The target is a PqqD family protein from an unclassified member of the Parcubacteria group, and the sequence used may be a single domain of it. The site spans a set of strands, the helices beside them and the connecting loops.

Target sequence: MKTKKAPSKKDDFLKRIPKATKEFLFKPNVYLRKGRGVESGVIVNLNTGRYYTINPTGEKIWLAINGKRTVYIIASMIAKHFSVPKDRVLQDVLSVMQTFEKAGLIRWQVKR

The binder is a 65-residue minibinder with three helices and a long loop after the first.

Starting sequence: PPSPEEREYRRSQGQPNFGLSPSSDKPFVRAALQWSLDFVRNNPVGDRARKVRIVERLIREVDAQ

Co-folded model of the target and the binder:
């Protein structure tokens, strides 16, 4: 019988502190589509030479990364900003963080 | 009624724009890359030549799509 009582992989991830790479360019608030649709920005990763579009929710998450806040704290800030239940936001923030990591845009700070 | 902020969140949910998709909104990406190129050219940045080359290449790639 294996423990389902141990802290989950998700719980450990929430305590991690993301830190953005210094080698990026970020153009926020790019409203280039017709009409009043809120569009996102573009992030260029200067280490890989790739670019990414980012939606308004992702932009708020990106701007919340400061090398000091945990994933959990960032999710709390996002939930408060958008007036959305934290449990729902948490799944989206985890997914976005994994995407940022895959893109080489963040790495994880060592806990002290 | 839902706040404008909550509506924005719901619109974004399930549709993350974090993948590379230059063909789906080419004018949007092209303008952002041009802004980035102008920024690197006109501001105190380290390693300007390398950054210019990267952004110029990305613009060419978008223009070729």
């Amino acid at each position: 019988m294996k423990t389902k009582k141990a802290p989950s992989k998700k719980d450990d991830f929430l305590k991690r502190i993301p830190k953005a790479t210094k080698e990026f360019l970020f153009k926020p608030n790019v409203y280039l589509r017709k009409g009043r649709g809120v569009e996102s920005g573009v992030i260029v990763n200067l280490n890989t030479g790739r670019y990414y579009t980012i939606n308004p929710t992702g932009e708020k998450i990106w701007l919340a990364i400061n090398g000091k806040r945990t994933v959990y704290i960032i999710a709390s800030m996002i939930a408060k900003h958008f007036s959305v239940p934290k449990d729902r936001v948490l799944q989206d923030v985890l997914s976005v963080m994994q995407t940022f990591e895959k893109a080489g845009l963040i790495r994880w700070q060592v806990k002290r | 009624p839902p706040s404008p902020e909550e509506r924005e969140y719901r619109r974004s949910q399930g549709q993350p724009n974090f993948g590379l998709s230059p063909s789906s909104d080419k004018p949007f990406v092209r303008a952002a890359l041009q802004w980035s190129l102008d920024f690197v050219r006109n501001n105190p940045v380290g390693d300007r030549a390398r950054k210019v080359r990267i952004v110029e290449r990305l613009i060419r790639e978008v223009d070729a799509q």

All structures here are modelled, and each outcome reflects a computed assessment of the interface rather than a measured affinity.

## Step 1: F28M

F28M, in helix 2, is predicted to leave binding about the same and is not kept. The phenylalanine lies across target V30, L32, E39, G41, V42 and T53, whereas methionine meets only V30 and Y31. New contacts elsewhere, including a salt bridge from binder K51 to target E23, may compensate.

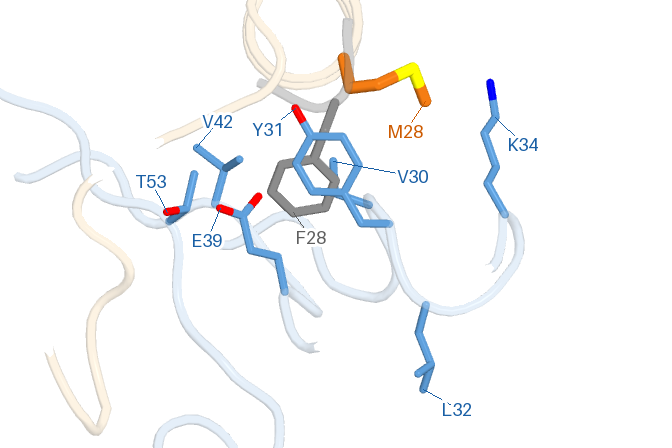
F28M, with the old side chain gray, the new one orange, and target residues including V30, Y31 and V42 blue. Only one of the repeated predictions is pictured each time, with dashes for its possible hydrogen bonds; only those that persist from model to model count as bonds in the text.

## Step 2: I54M

In helix 3, I54M is predicted to strengthen binding, and it becomes the running best. Methionine retains the isoleucine's contact with target L46 and also reaches G49. A longer, unbranched side chain plausibly fits better against this turn, where glycine leaves the backbone accessible.

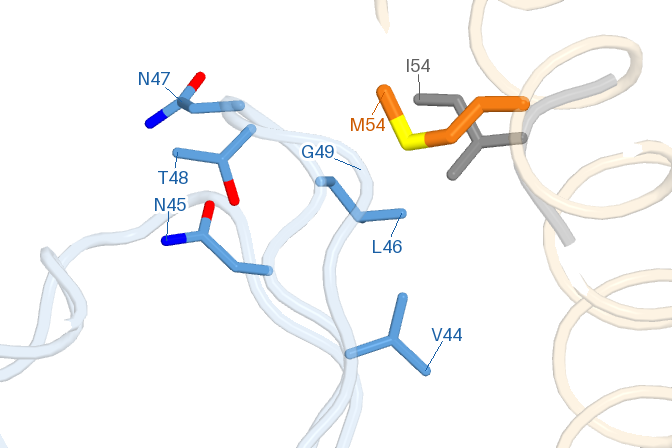
I54M beside target residues V44 through G49.

## Step 3: F18W

The loop mutation F18W is predicted to destabilize the complex severely. Tryptophan keeps the phenylalanine's target partners, T57, D92 and V96, and adds I61. Elsewhere, binder L33 leaves target Y51, and binder R57 loses its hydrogen bond to the target's G49 backbone. Accommodating the larger ring may disturb the rest of the interface.

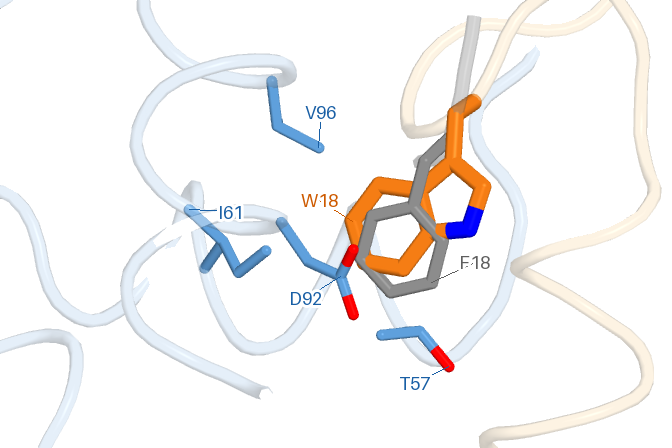
F18W with target T57, I61, D92 and V96.

## Step 4: Y9L

Y9L, in helix 1, is predicted to weaken binding. The tyrosine nestles among target T57, F82, V84 and V89 and hydrogen-bonds to D92. Leucine finds no lasting partner, and binder E5, E6 and E8 lose contacts too, suggesting that the tyrosine anchors this helix.

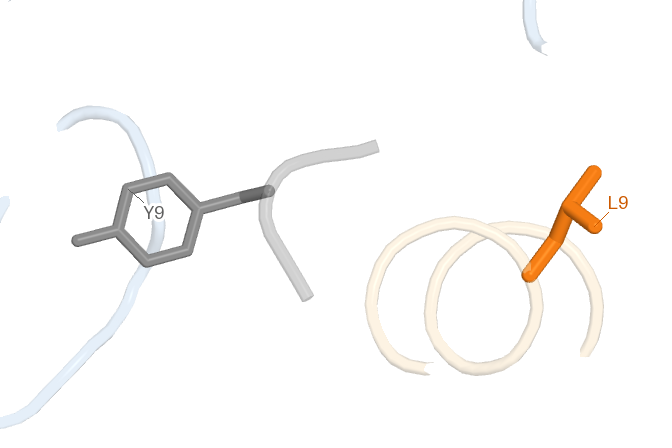
Y9L, with the old binder overlaid on the new pose and no target residue near enough to draw.

## Step 5: L58V

With L58V in helix 3, binding is predicted to weaken sharply. Both side chains touch target G49 and Y51, so the partners alone do not explain the drop. Valine is shorter and less comfortable in a helix, and either property could contribute.

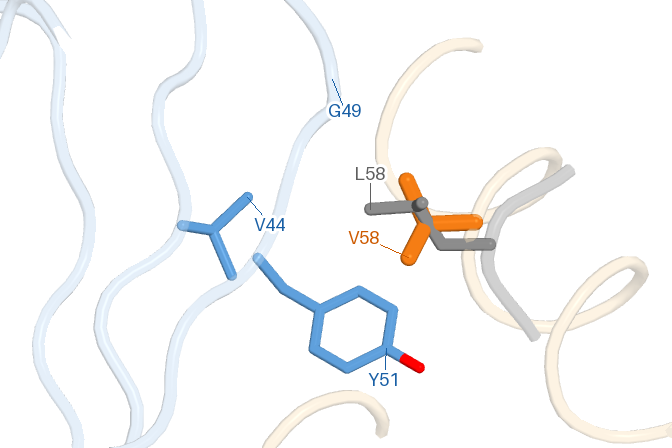
L58V near target V44, G49 and Y51.

## Step 6: S12T

S12T, in the loop, makes no appreciable difference to predicted stability and is set aside. Serine's hydrogen bond to target T57 gives way to threonine packing against N55 and P56, apparently an even trade.

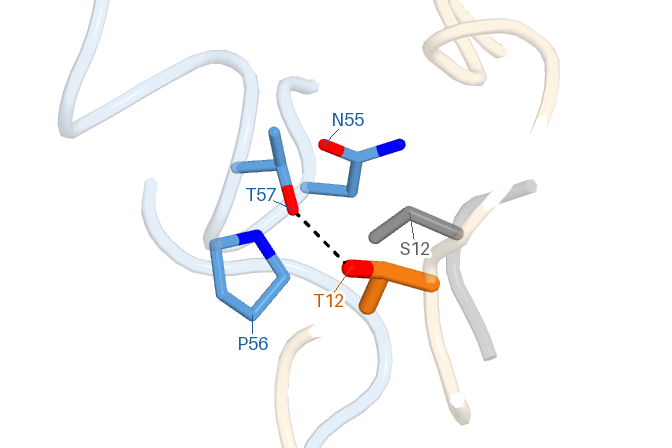
S12T alongside target N55, P56 and T57.

## Step 7: F28Y

F28Y is predicted to destabilize the complex. In the running best, this helix 2 phenylalanine rests on target P28, N29, G41 and V42, while tyrosine sits against E39 and S40. The added hydroxyl may favor these polar neighbors at the expense of the ring's earlier packing.

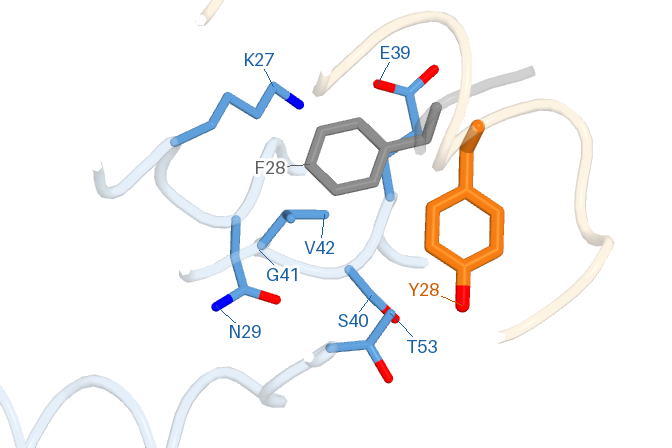
F28Y with target residues including N29, E39, S40 and V42.

## Step 8: Y9R

Back in helix 1, Y9R is predicted to weaken binding. Arginine could in principle pair with target D92, but it holds no consistent contact, and binder R10 forms that salt bridge instead. As with leucine, the tyrosine's packing and hydrogen bond disappear, so neither a hydrophobic chain nor a positive charge seems sufficient.

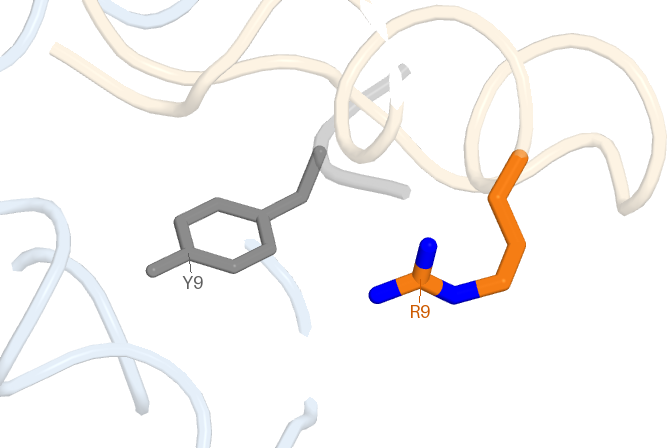
Y9R, with the old binder superimposed on the new pose and no target residue within drawing range.

## Step 9: F28I

The helix 2 mutation F28I is predicted to destabilize the complex greatly. Isoleucine exchanges target P28, N29, G41 and V42 for V30 and Y31. Methionine reaches that same pair without penalty in step 1, so the cost may come from isoleucine's branching close to the helix backbone.

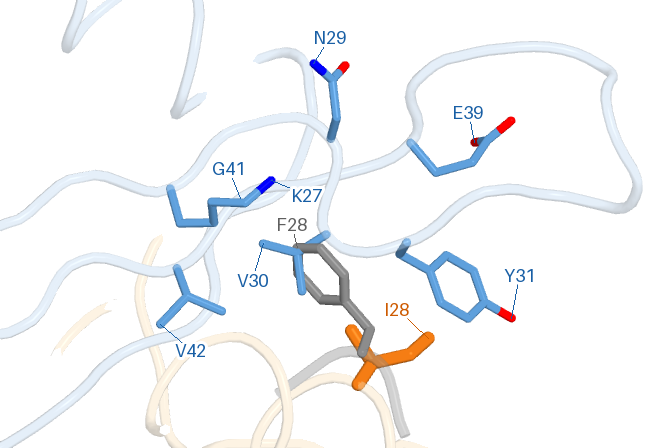
F28I among target residues including N29, V30, Y31 and V42.

## Step 10: K51R

K51R, in helix 3, is predicted to weaken binding. Arginine preserves both the lysine's salt bridge to target E23 and its packing against L46, leaving no clear explanation in the contacts. The running best still carries only I54M.

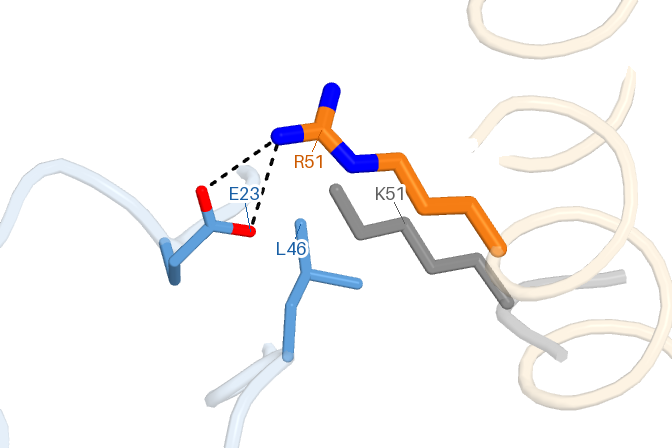
K51R with target E23 and L46.

## Step 11: F18E

In the loop, F18E is predicted to stabilize the complex, and it joins I54M in the running best. Where phenylalanine faces target T57, D92 and V96, glutamate lies against R50 and Y52 on a strand and forms a salt bridge with R50. Together with the tryptophan result, this suggests that the position gains more from charge pairing at the strand than from aromatic bulk against the helices.

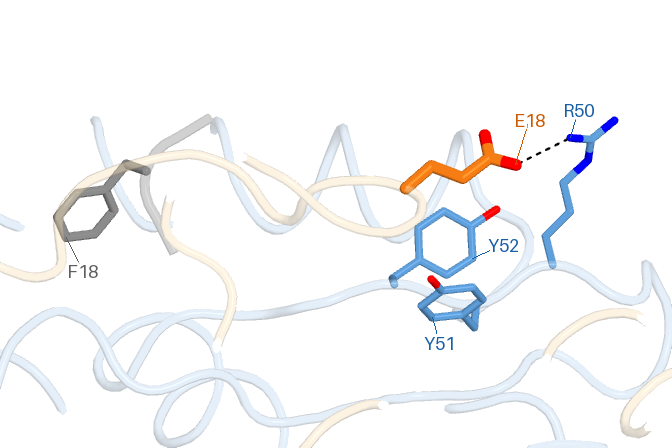
F18E near target R50, Y51 and Y52, with the old binder overlaid on the new pose.

## Step 12: F39Y

Predicted binding is essentially unchanged by F39Y in helix 2, so the running best stands. Either ring leans on target L25, and the hydroxyl picks up no new partner.

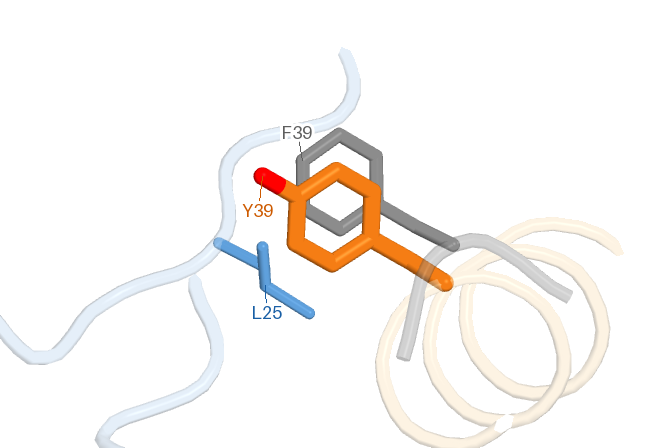
F39Y beside target L25.

## Step 13: F28M

F28M, now tried alongside I54M and F18E, again leaves predicted stability about level and is not retained. Phenylalanine touches target K27, P28, N29, G41 and V42, while methionine keeps N29 and V42 and adds E39. Its flexibility probably lets it find comparable packing on this surface.

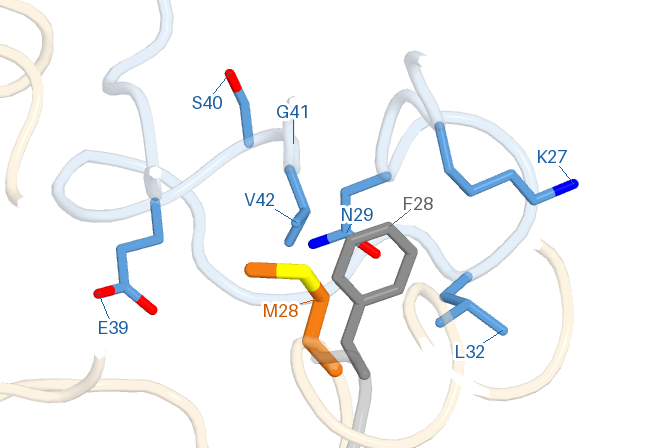
F28M with target residues including K27, N29, E39 and V42.

## Step 14: Q13P

The loop mutation Q13P is predicted to strengthen binding and is carried forward. Glutamine's backbone hydrogen bond to target N55 is lost, and proline settles against D92. Nearby, binder Y9 reaches target I78, and binder S12 and Q15 hydrogen-bond to target N55 and S95, respectively. Proline restricts the backbone and may hold the loop in a shape that suits these contacts.

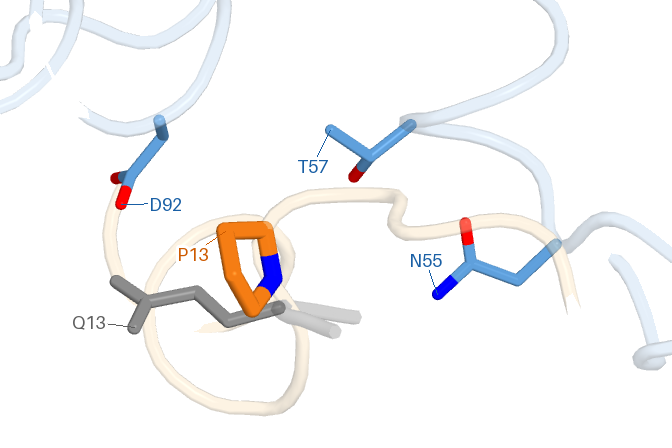
Q13P near target N55, T57 and D92.

## Step 15: N17L

Further along the loop, N17L is predicted to weaken binding substantially. Asparagine is tied to target T53 by hydrogen bonds involving the backbone, whereas leucine has no persistent contact. The binder shifts, and the contacts just gained by its Y9, S12 and P13 are lost. Asparagine adopts backbone conformations that leucine tolerates poorly, so the loop's shape may depend on it.

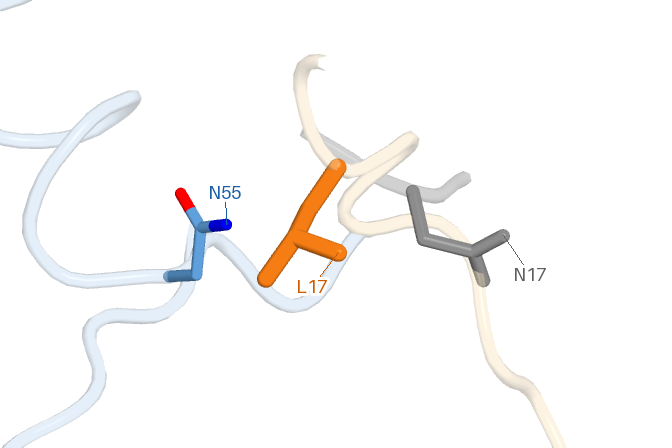
N17L with target N55, the old binder superimposed on the new pose.

## Step 16: A32S

A32S, in helix 2, has little effect on predicted binding and is not adopted. Alanine touches target K27 and V42, and serine keeps only V42. A new salt bridge between binder D25 and target K34 may offset the loss.

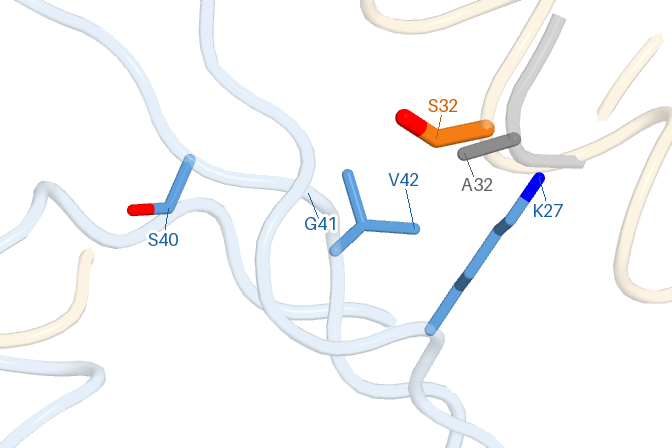
A32S beside target K27, S40, G41 and V42.

## The final design

The overall best combines Q13P, F18E and I54M, and is predicted to bind far more strongly than the starting design.

Final sequence: PPSPEEREYRRSPGQPNEGLSPSSDKPFVRAALQWSLDFVRNNPVGDRARKVRMVERLIREVDAQ

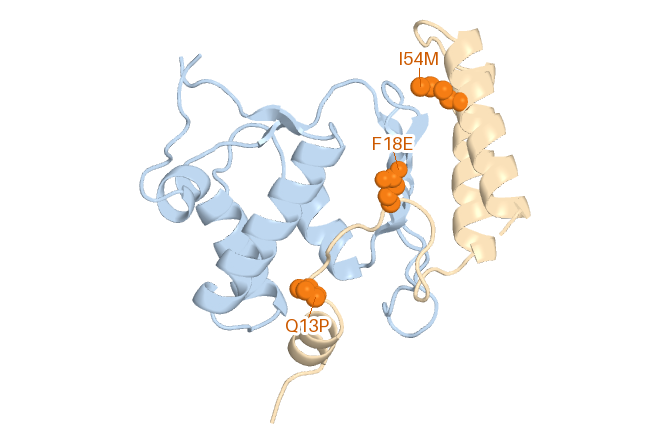
The whole final complex, with the target pale blue, the binder pale orange, and the side chains from Q13P, F18E and I54M as orange spheres.

## What this target wants

Against the target's helices, the predictions favor tyrosine at binder position 9, combining aromatic packing with a hydrogen bond to target D92. In the binder's loop, they favor proline at 13, asparagine at 17 for backbone pairing with target T53, and glutamate at 18 opposite target R50. On helix 3, methionine at 54 and leucine at 58 cover target L46, G49 and Y51, while lysine at 51 pairs with target E23. Binder position 28 accepts either phenylalanine or methionine, and the conservative mutations tried at 12, 32 and 39 make little difference.

The largest predicted penalties in the binder come from beta-branched side chains at 28 and 58, tryptophan at 18, and leucine at 17. The predictions also argue against leucine or arginine at 9, tyrosine at 28, and arginine at 51.